# Fitting a helical minibinder to an acidic face of a PA14 domain

A surface rich in carboxylates invites salt bridges, but water competes for every charge, so a binder usually needs close nonpolar packing as well. This site, on a PA14 domain-containing protein from Rhodobacterales, posed that problem with a mixture of acidic and hydrophobic residues spread over strands and loops. All structures and binding effects described here were computed, not measured.

Target sequence: MKPIWIVALAGAVSMAAVTAEARALKLKPAKTQPEAVTEGLSVEYAFPDDVKSLRDAYVALGVGAEQGTPLAGMDYLSSEAAPGALTSGQETKVAARITGYLRFDAPGTYRMETYSNDGLELTIGGREIAKVDEKRGCDPIGEVELRVPEAGWYEVEALYWQRKGGSCLILEWAAEGGELEVVPASAFGH

Starting binder, 64 residues: MTEEEKRKERLKKLKSKLKIFLKYAESFLKVLESGELTKESIDFFLEKAREFLEFVEKIKKEEQ

Computed backbone of the complex, before any changes:
Amino acid sequence: MKPIWIVALAGAVSMAAVTAEARALKLKPAKTQPEAVTEGLSVEYAFPDDVKSLRDAYVALGVGAEQGTPLAGMDYLSSEAAPGALTSGQETKVAARITGYLRFDAPGTYRMETYSNDGLELTIGGREIAKVDEKRGCDPIGEVELRVPEAGWYEVEALYWQRKGGSCLILEWAAEGGELEVVPASAFGH
Amino acid sequence: MTEEEKRKERLKKLKSKLKIFLKYAESFLKVLESGELTKESIDFFLEKAREFLEFVEKIKKEEQ
């Protein structure tokens, strides 16, 4: 004779699993898979008199963008010894447009966390991974769950701005069941 | 979101922010080990410590 609550518990678990799966962001592989990539990400910079929003960054980059030294990935945390935002060499009032690809070596469910100081809009595989548009410290934006349908390259697009007070851009991932770790530079391409 | 889901999210955010603060602390430790302590390096670390404490206070308020 089975207790009534065993059935209820089984039902709750089933609903939770369905809800979690339905919330995962399904990424789209790049339509044209790159063959001869250089490790890292392309970046363009603008250095406006001030920048306080993604719109300000977008406008500044539209007026005059400069090709920057490619990023080695998304693992930047400014310090007193290295005060510049990303690869720009400039400590304050930096706008960046970042493009390239991220490689997933296997299909599956992944978790991803993004840190940005200051604002960021990040798209991977056609999905918004993170969006924050305010002055802030190097804070987590919010963990998202991803569904990666196939191994291969996924397009990366980001708009970033930093006003003052140090800077960061860090992307972490984990395969299902794993711990979040910084995405290695070798997983990016441009 | 349920209250339990909100609590799990707060725990994840705090863990993530603490990991960042530990990176700042490690950087400051390297300054100390080099023997090259300056007002600027102290002020930078203090600013990051204040940002961390403010984040923790925000999480503390949300635990209600």

In the starting model, the binder's first helix paired Lys12, Lys15, Lys17 and Lys19 with the target's Glu143, Glu179, Asp139 and Glu172, respectively. It also packed against target Leu77, Tyr115, Cys138 and Pro140, while the second helix reached the loop carrying Ser79 and Glu80. Each candidate was made from the incumbent, the best design so far, and compared with it. All mutations were in the binder.

## 1. E40K

Glu40, on the second helix, had no steady target contact. What E40K did to predicted binding was essentially nothing, and the starting design remained the incumbent. The lysine only grazed target Glu91, probably too loosely for the opposite charges to matter.

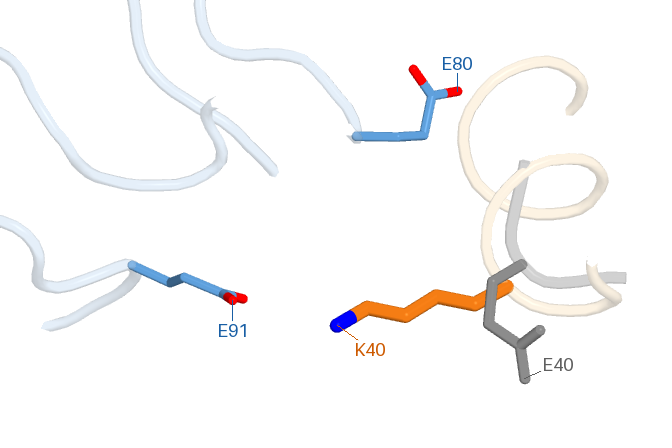
E40K near target Glu80 and Glu91, with the old side chain gray, the new one orange and target residues blue. Each close-up shows one of several predicted models, with close polar atoms joined by dashes; the description keeps to bonds found in a majority of the models.

## 2. K13Y

Lys13, on the first helix, barely reached target Pro140. In silico, K13Y raised affinity, and the mutation was carried forward. The binder shifted, and the tyrosine packed on Pro140. Aromatic faces sit well against proline rings, which plausibly explains the gain.

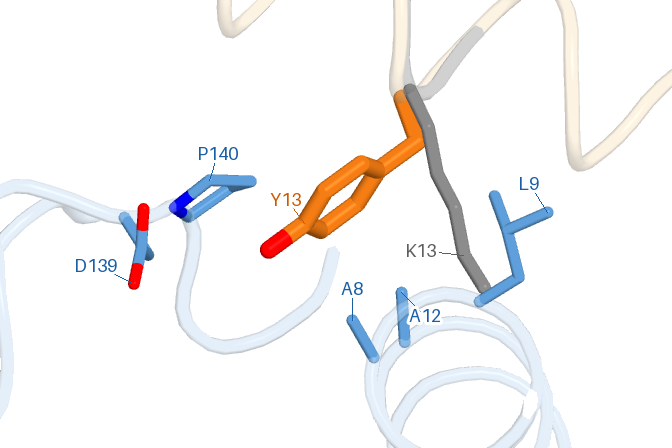
K13Y with target Asp139 and Pro140, the old binder laid onto the new pose.

## 3. S16H and F44D

Ser16 hydrogen-bonded to target Tyr115 and packed on both it and Pro140, while Phe44, on the second helix, rested on Ser79 and Glu80. Once both mutations were made, the predicted interaction was undermined, and the pair was dropped. The candidate could not be placed reliably on the target. Histidine may have crowded its site, or aspartate may have been repelled by Glu80, but their effects could not be separated.

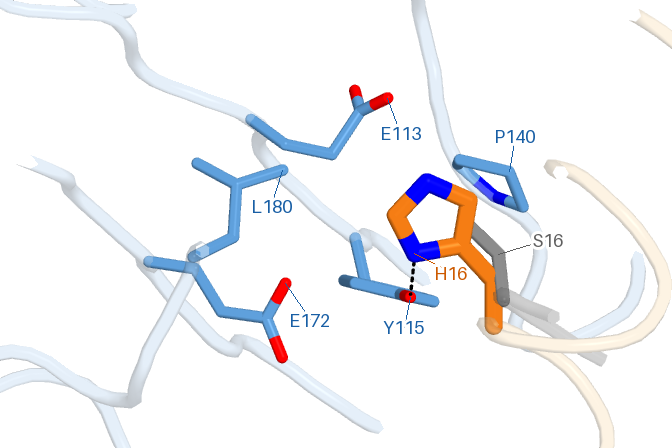
S16H beside target Glu113, Tyr115 and Pro140.

## 4. Y13K and Y24M

Tyr13 lay on target Pro140, and Tyr24, farther along the first helix, on Leu77. Versus the incumbent, this candidate was predicted to bind far worse, and it was discarded. Its position on the target was uncertain. Restoring lysine presumably surrendered the earlier gain, leaving methionine's share of the loss unclear.

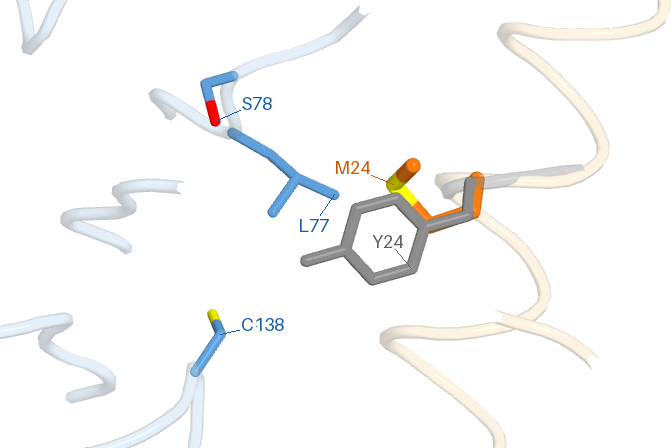
Y24M near target Leu77, Ser78 and Cys138.

## 5. F44H

Phe44 covered target Ser79 and Glu80. The binder bearing F44H was predicted to engage the target far less tightly, so phenylalanine stayed. No trustworthy binding arrangement emerged. Since histidine is also aromatic, but smaller and more polar, the loop seemed to need a broad hydrophobic partner.

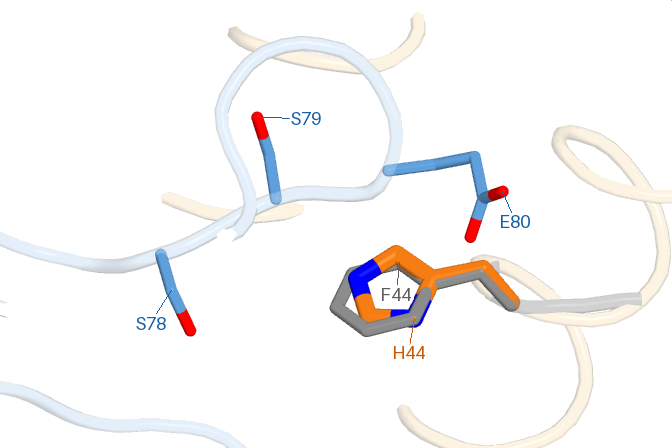
F44H with target Ser78, Ser79 and Glu80, the variant laid onto the earlier design's pose.

## 6. S27Q

Ser27, on the first helix, just brushed target Ser79. The computed effect of S27Q was to improve binding, and this candidate became the incumbent. Glutamine hydrogen-bonded to the backbone of Leu77 and Ser78 and packed on Ser79. Its extra length apparently brought an amide within reach of main-chain groups that serine had missed.

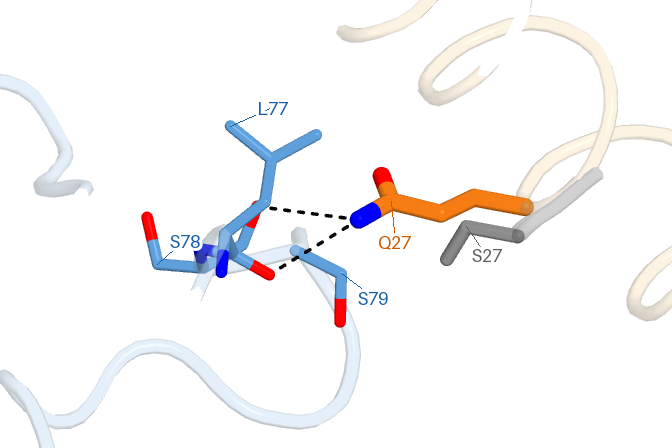
S27Q beside target Leu77, Ser78 and Ser79.

## 7. Y13K and S16T

Tyr13 and Ser16 both packed on target Pro140, with the serine also packing on and hydrogen-bonding to Tyr115. In silico, the two mutations sharply lowered affinity, and neither was kept. Lys13 made no lasting contact, while Thr16 retained the packing without the hydrogen bond. Losing the ring at 13 probably contributed, and threonine's branch may have fitted poorly as well.

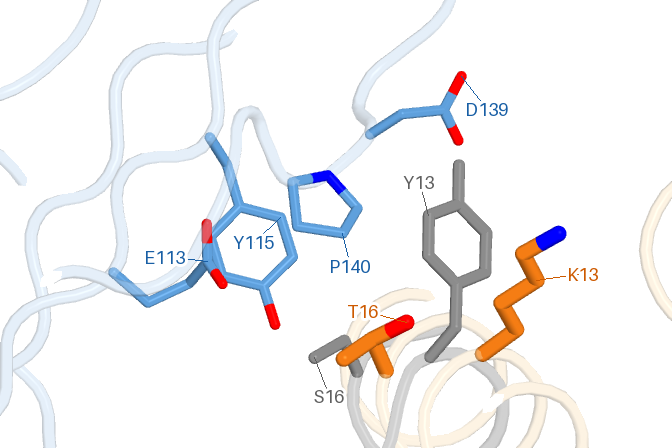
S16T and Y13K with target Glu113, Tyr115, Asp139 and Pro140.

## 8. R10E and K23R

On the first helix, Arg10 had no steady target contact, whereas Lys23 now formed a salt bridge with target Asp75 and packed on Leu77 and Ile170. With both mutations made, the modelled interaction was strengthened, and both were adopted.

The binder repositioned, Glu10 stayed clear of the target, and Arg23 kept the salt bridge but not the packing. Arginine can grip a carboxylate through two nitrogens, and Glu10 might have steadied the lysine-rich helix. The contacts did not explain the gain, however, and neither mutation was tested alone.

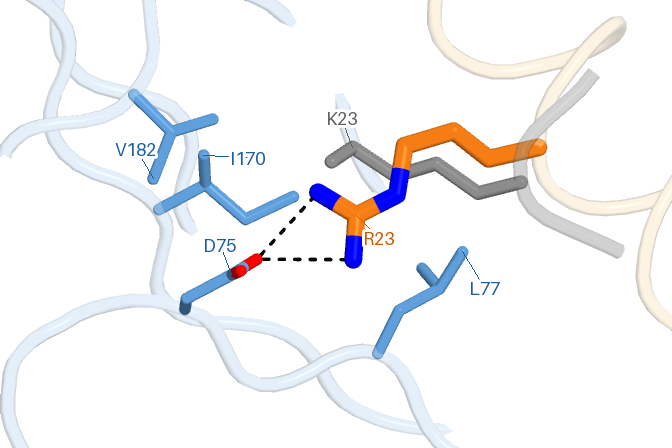
K23R with target Asp75, Leu77, Ile170 and Val182.

## 9. S16G and K48H

Ser16 still held its hydrogen bond to target Tyr115 and its packing on Tyr115 and Pro140. Lys48, on the second helix, by now only skimmed Gly165. Versus the incumbent, this candidate was predicted to bind better, and it took over.

Gly16 made only faint contact with Tyr115 and Pro140, and His48 had no steady partner. The binder shifted, and its Lys12 gained packing on target Glu143. Removing the serine side chain may have let the helix settle more favorably, although K48H could also have contributed.

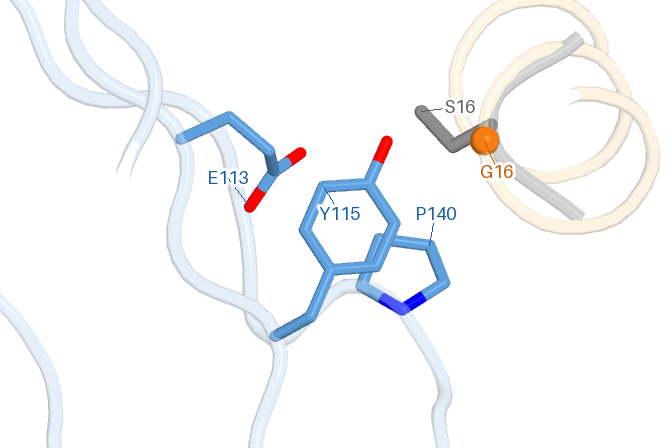
S16G near target Glu113, Tyr115 and Pro140.

## 10. I20A and E40K

Ile20, on the first helix, packed on target Tyr115 and Cys138, and Glu40 had come to rest against Glu80. The binder bearing both mutations was expected to engage the target less tightly, and it was set aside.

Ala20 scarcely reached isoleucine's partners, while Lys40 still packed on Glu80. The binder's Gly16 gained a backbone hydrogen bond to Tyr115, and Lys17 gained packing on Asp139 and Pro140, but Arg23 lost its salt bridge to Asp75. Lost hydrophobic bulk was the likelier cause, since E40K alone had been neutral, albeit in an earlier design.

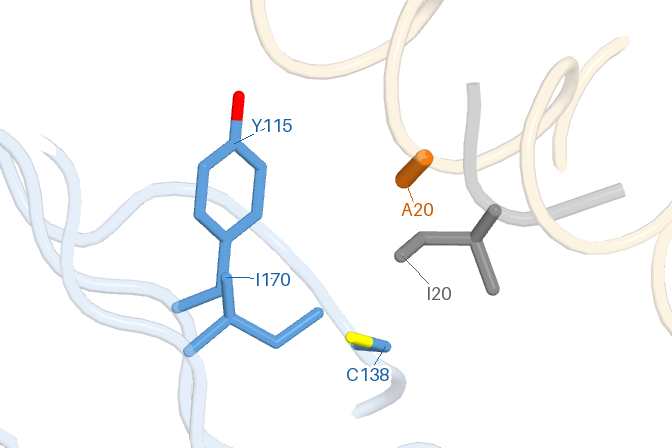
I20A with target Tyr115, Cys138 and Ile170.

## 11. K12F and I20L

Lys12 packed on target Glu143 and formed a salt bridge with it, while Ile20 sat on Tyr115 and Cys138. What this pair did to predicted binding was reduce it greatly, so the incumbent stood. In a shifted pose, Phe12 hardly met Glu143, and Leu20 kept Cys138 but traded Tyr115 for Leu77. The missing charge, the different branching of leucine, or both could have been responsible.

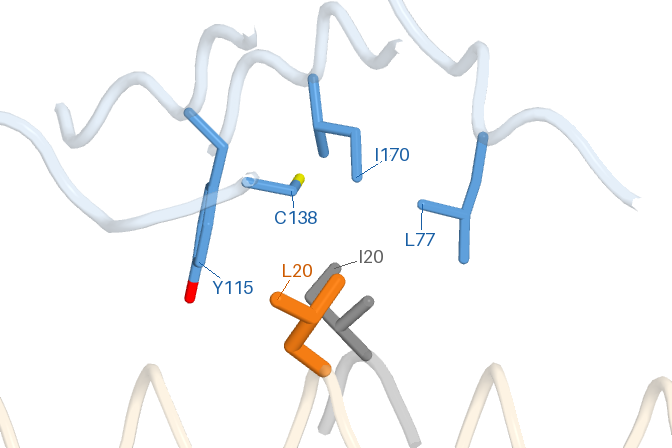
I20L among target Leu77, Tyr115, Cys138 and Ile170.

## 12. Y13F and G16R

Tyr13 now packed on target Asp139 as well as Pro140, and Gly16 lightly touched Tyr115 and Pro140. In silico, these mutations lowered affinity by a large margin, and they were rejected.

Phe13 kept both of tyrosine's contacts. Arg16 packed on Glu113, Tyr115, Pro140 and Glu143 and formed salt bridges with both glutamates. However, it also approached the target's positive Arg111, and binder Lys12 lost its hold on Glu143. Repulsion and competition for a partner may have outweighed the new contacts, though a cost from losing the tyrosine hydroxyl could not be excluded.

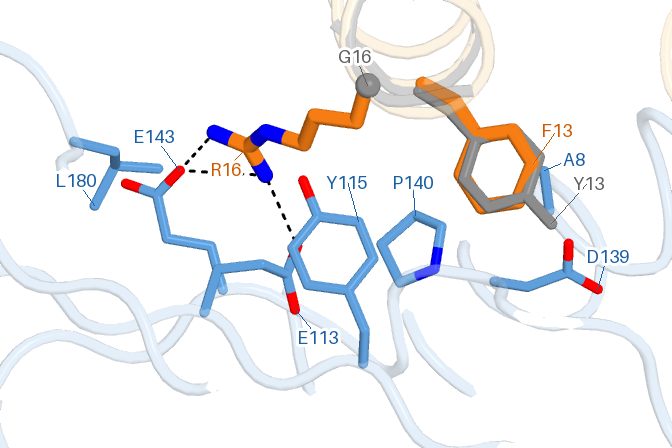
G16R and Y13F with target Glu113, Tyr115, Asp139, Pro140 and Glu143, the old binder laid onto the new pose.

## 13. Y24M

Tyr24 still packed on target Leu77. Once Y24M was made on its own, the predicted interaction was weakened, and tyrosine was retained. Methionine also packed on Leu77, but the binder moved. The contact alone did not explain the loss; perhaps a rigid ring supported the pose better than a flexible chain.

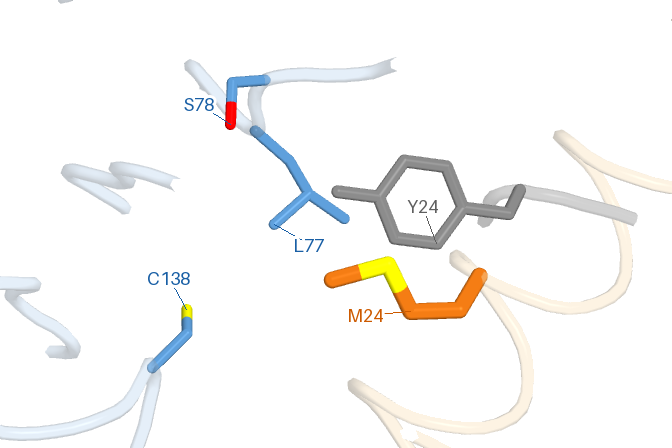
Y24M beside target Leu77, Ser78 and Cys138.

## 14. Y13I

Tyr13 spanned target Asp139 and Pro140. Versus the incumbent, Y13I was predicted to bind worse, and it was not adopted. Isoleucine packed only on Pro140, suggesting that hydrophobicity could not replace the breadth of the ring.

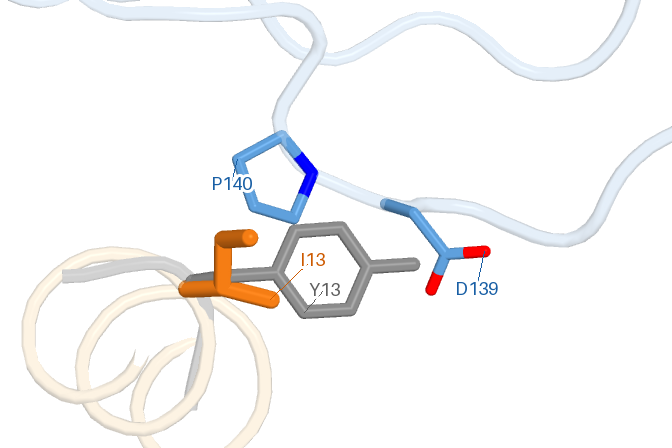
Y13I with target Asp139 and Pro140.

## 15. Y13P

The starting point was again Tyr13 on target Asp139 and Pro140. The binder bearing Y13P was predicted to engage the target less tightly, leaving the incumbent unchanged. The pose shifted, and proline made only glancing contact with Pro140. Besides offering little reach, it lacks a backbone NH and may have distorted the helix.

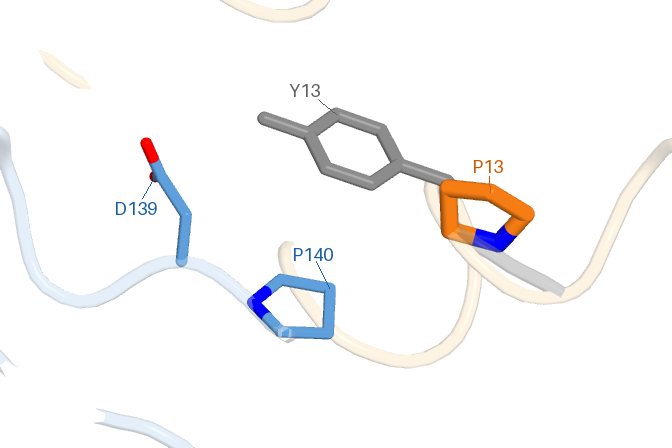
Y13P with target Asp139 and Pro140.

## The final design

The best design was candidate 9, carrying R10E, K13Y, S16G, K23R, S27Q and K48H. It was predicted to bind far better than the starting design, with a confidently modelled interface.

Final binder: MTEEEKRKEELKYLKGKLKIFLRYAEQFLKVLESGELTKESIDFFLEHAREFLEFVEKIKKEEQ

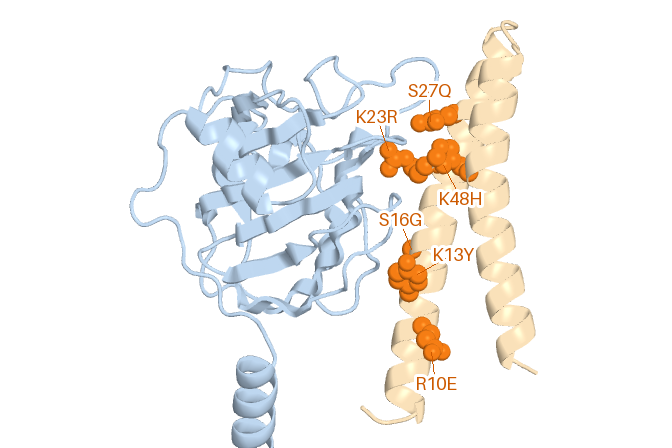
The whole final complex, with the target pale blue, the binder pale orange and the side chains that differ from the start as orange spheres.

## What this target wants from a binder

The predictions favored large hydrophobic side chains at a few binder positions. Single mutations supported Tyr13 on target Asp139 and Pro140, Tyr24 on Leu77, and Phe44 on Ser79 and Glu80. They also supported Gln27, a polar side chain long enough to reach the backbone of Leu77 and Ser78.

Paired mutations pointed less firmly to isoleucine at 20, against target Tyr115 and Cys138, and to a minimal residue at 16. Around these, the favored model matched binder Lys12 with Glu143, Lys15 with Glu179, Lys17 with Asp139 and Lys19 with Glu172, while Arg23 paired with Asp75 and packed on Leu77. Most of these salt bridges were never tested individually.

The predictions argued against nonaromatic residues at 13, methionine at 24, polar replacements at 44 and, more tentatively, anything larger than serine at 16. Nor did they reward positive charge for its own sake: despite the acidic surface, a lysine at 40 brought no evident benefit, and an arginine at 16 gained salt bridges in a candidate predicted to bind far worse.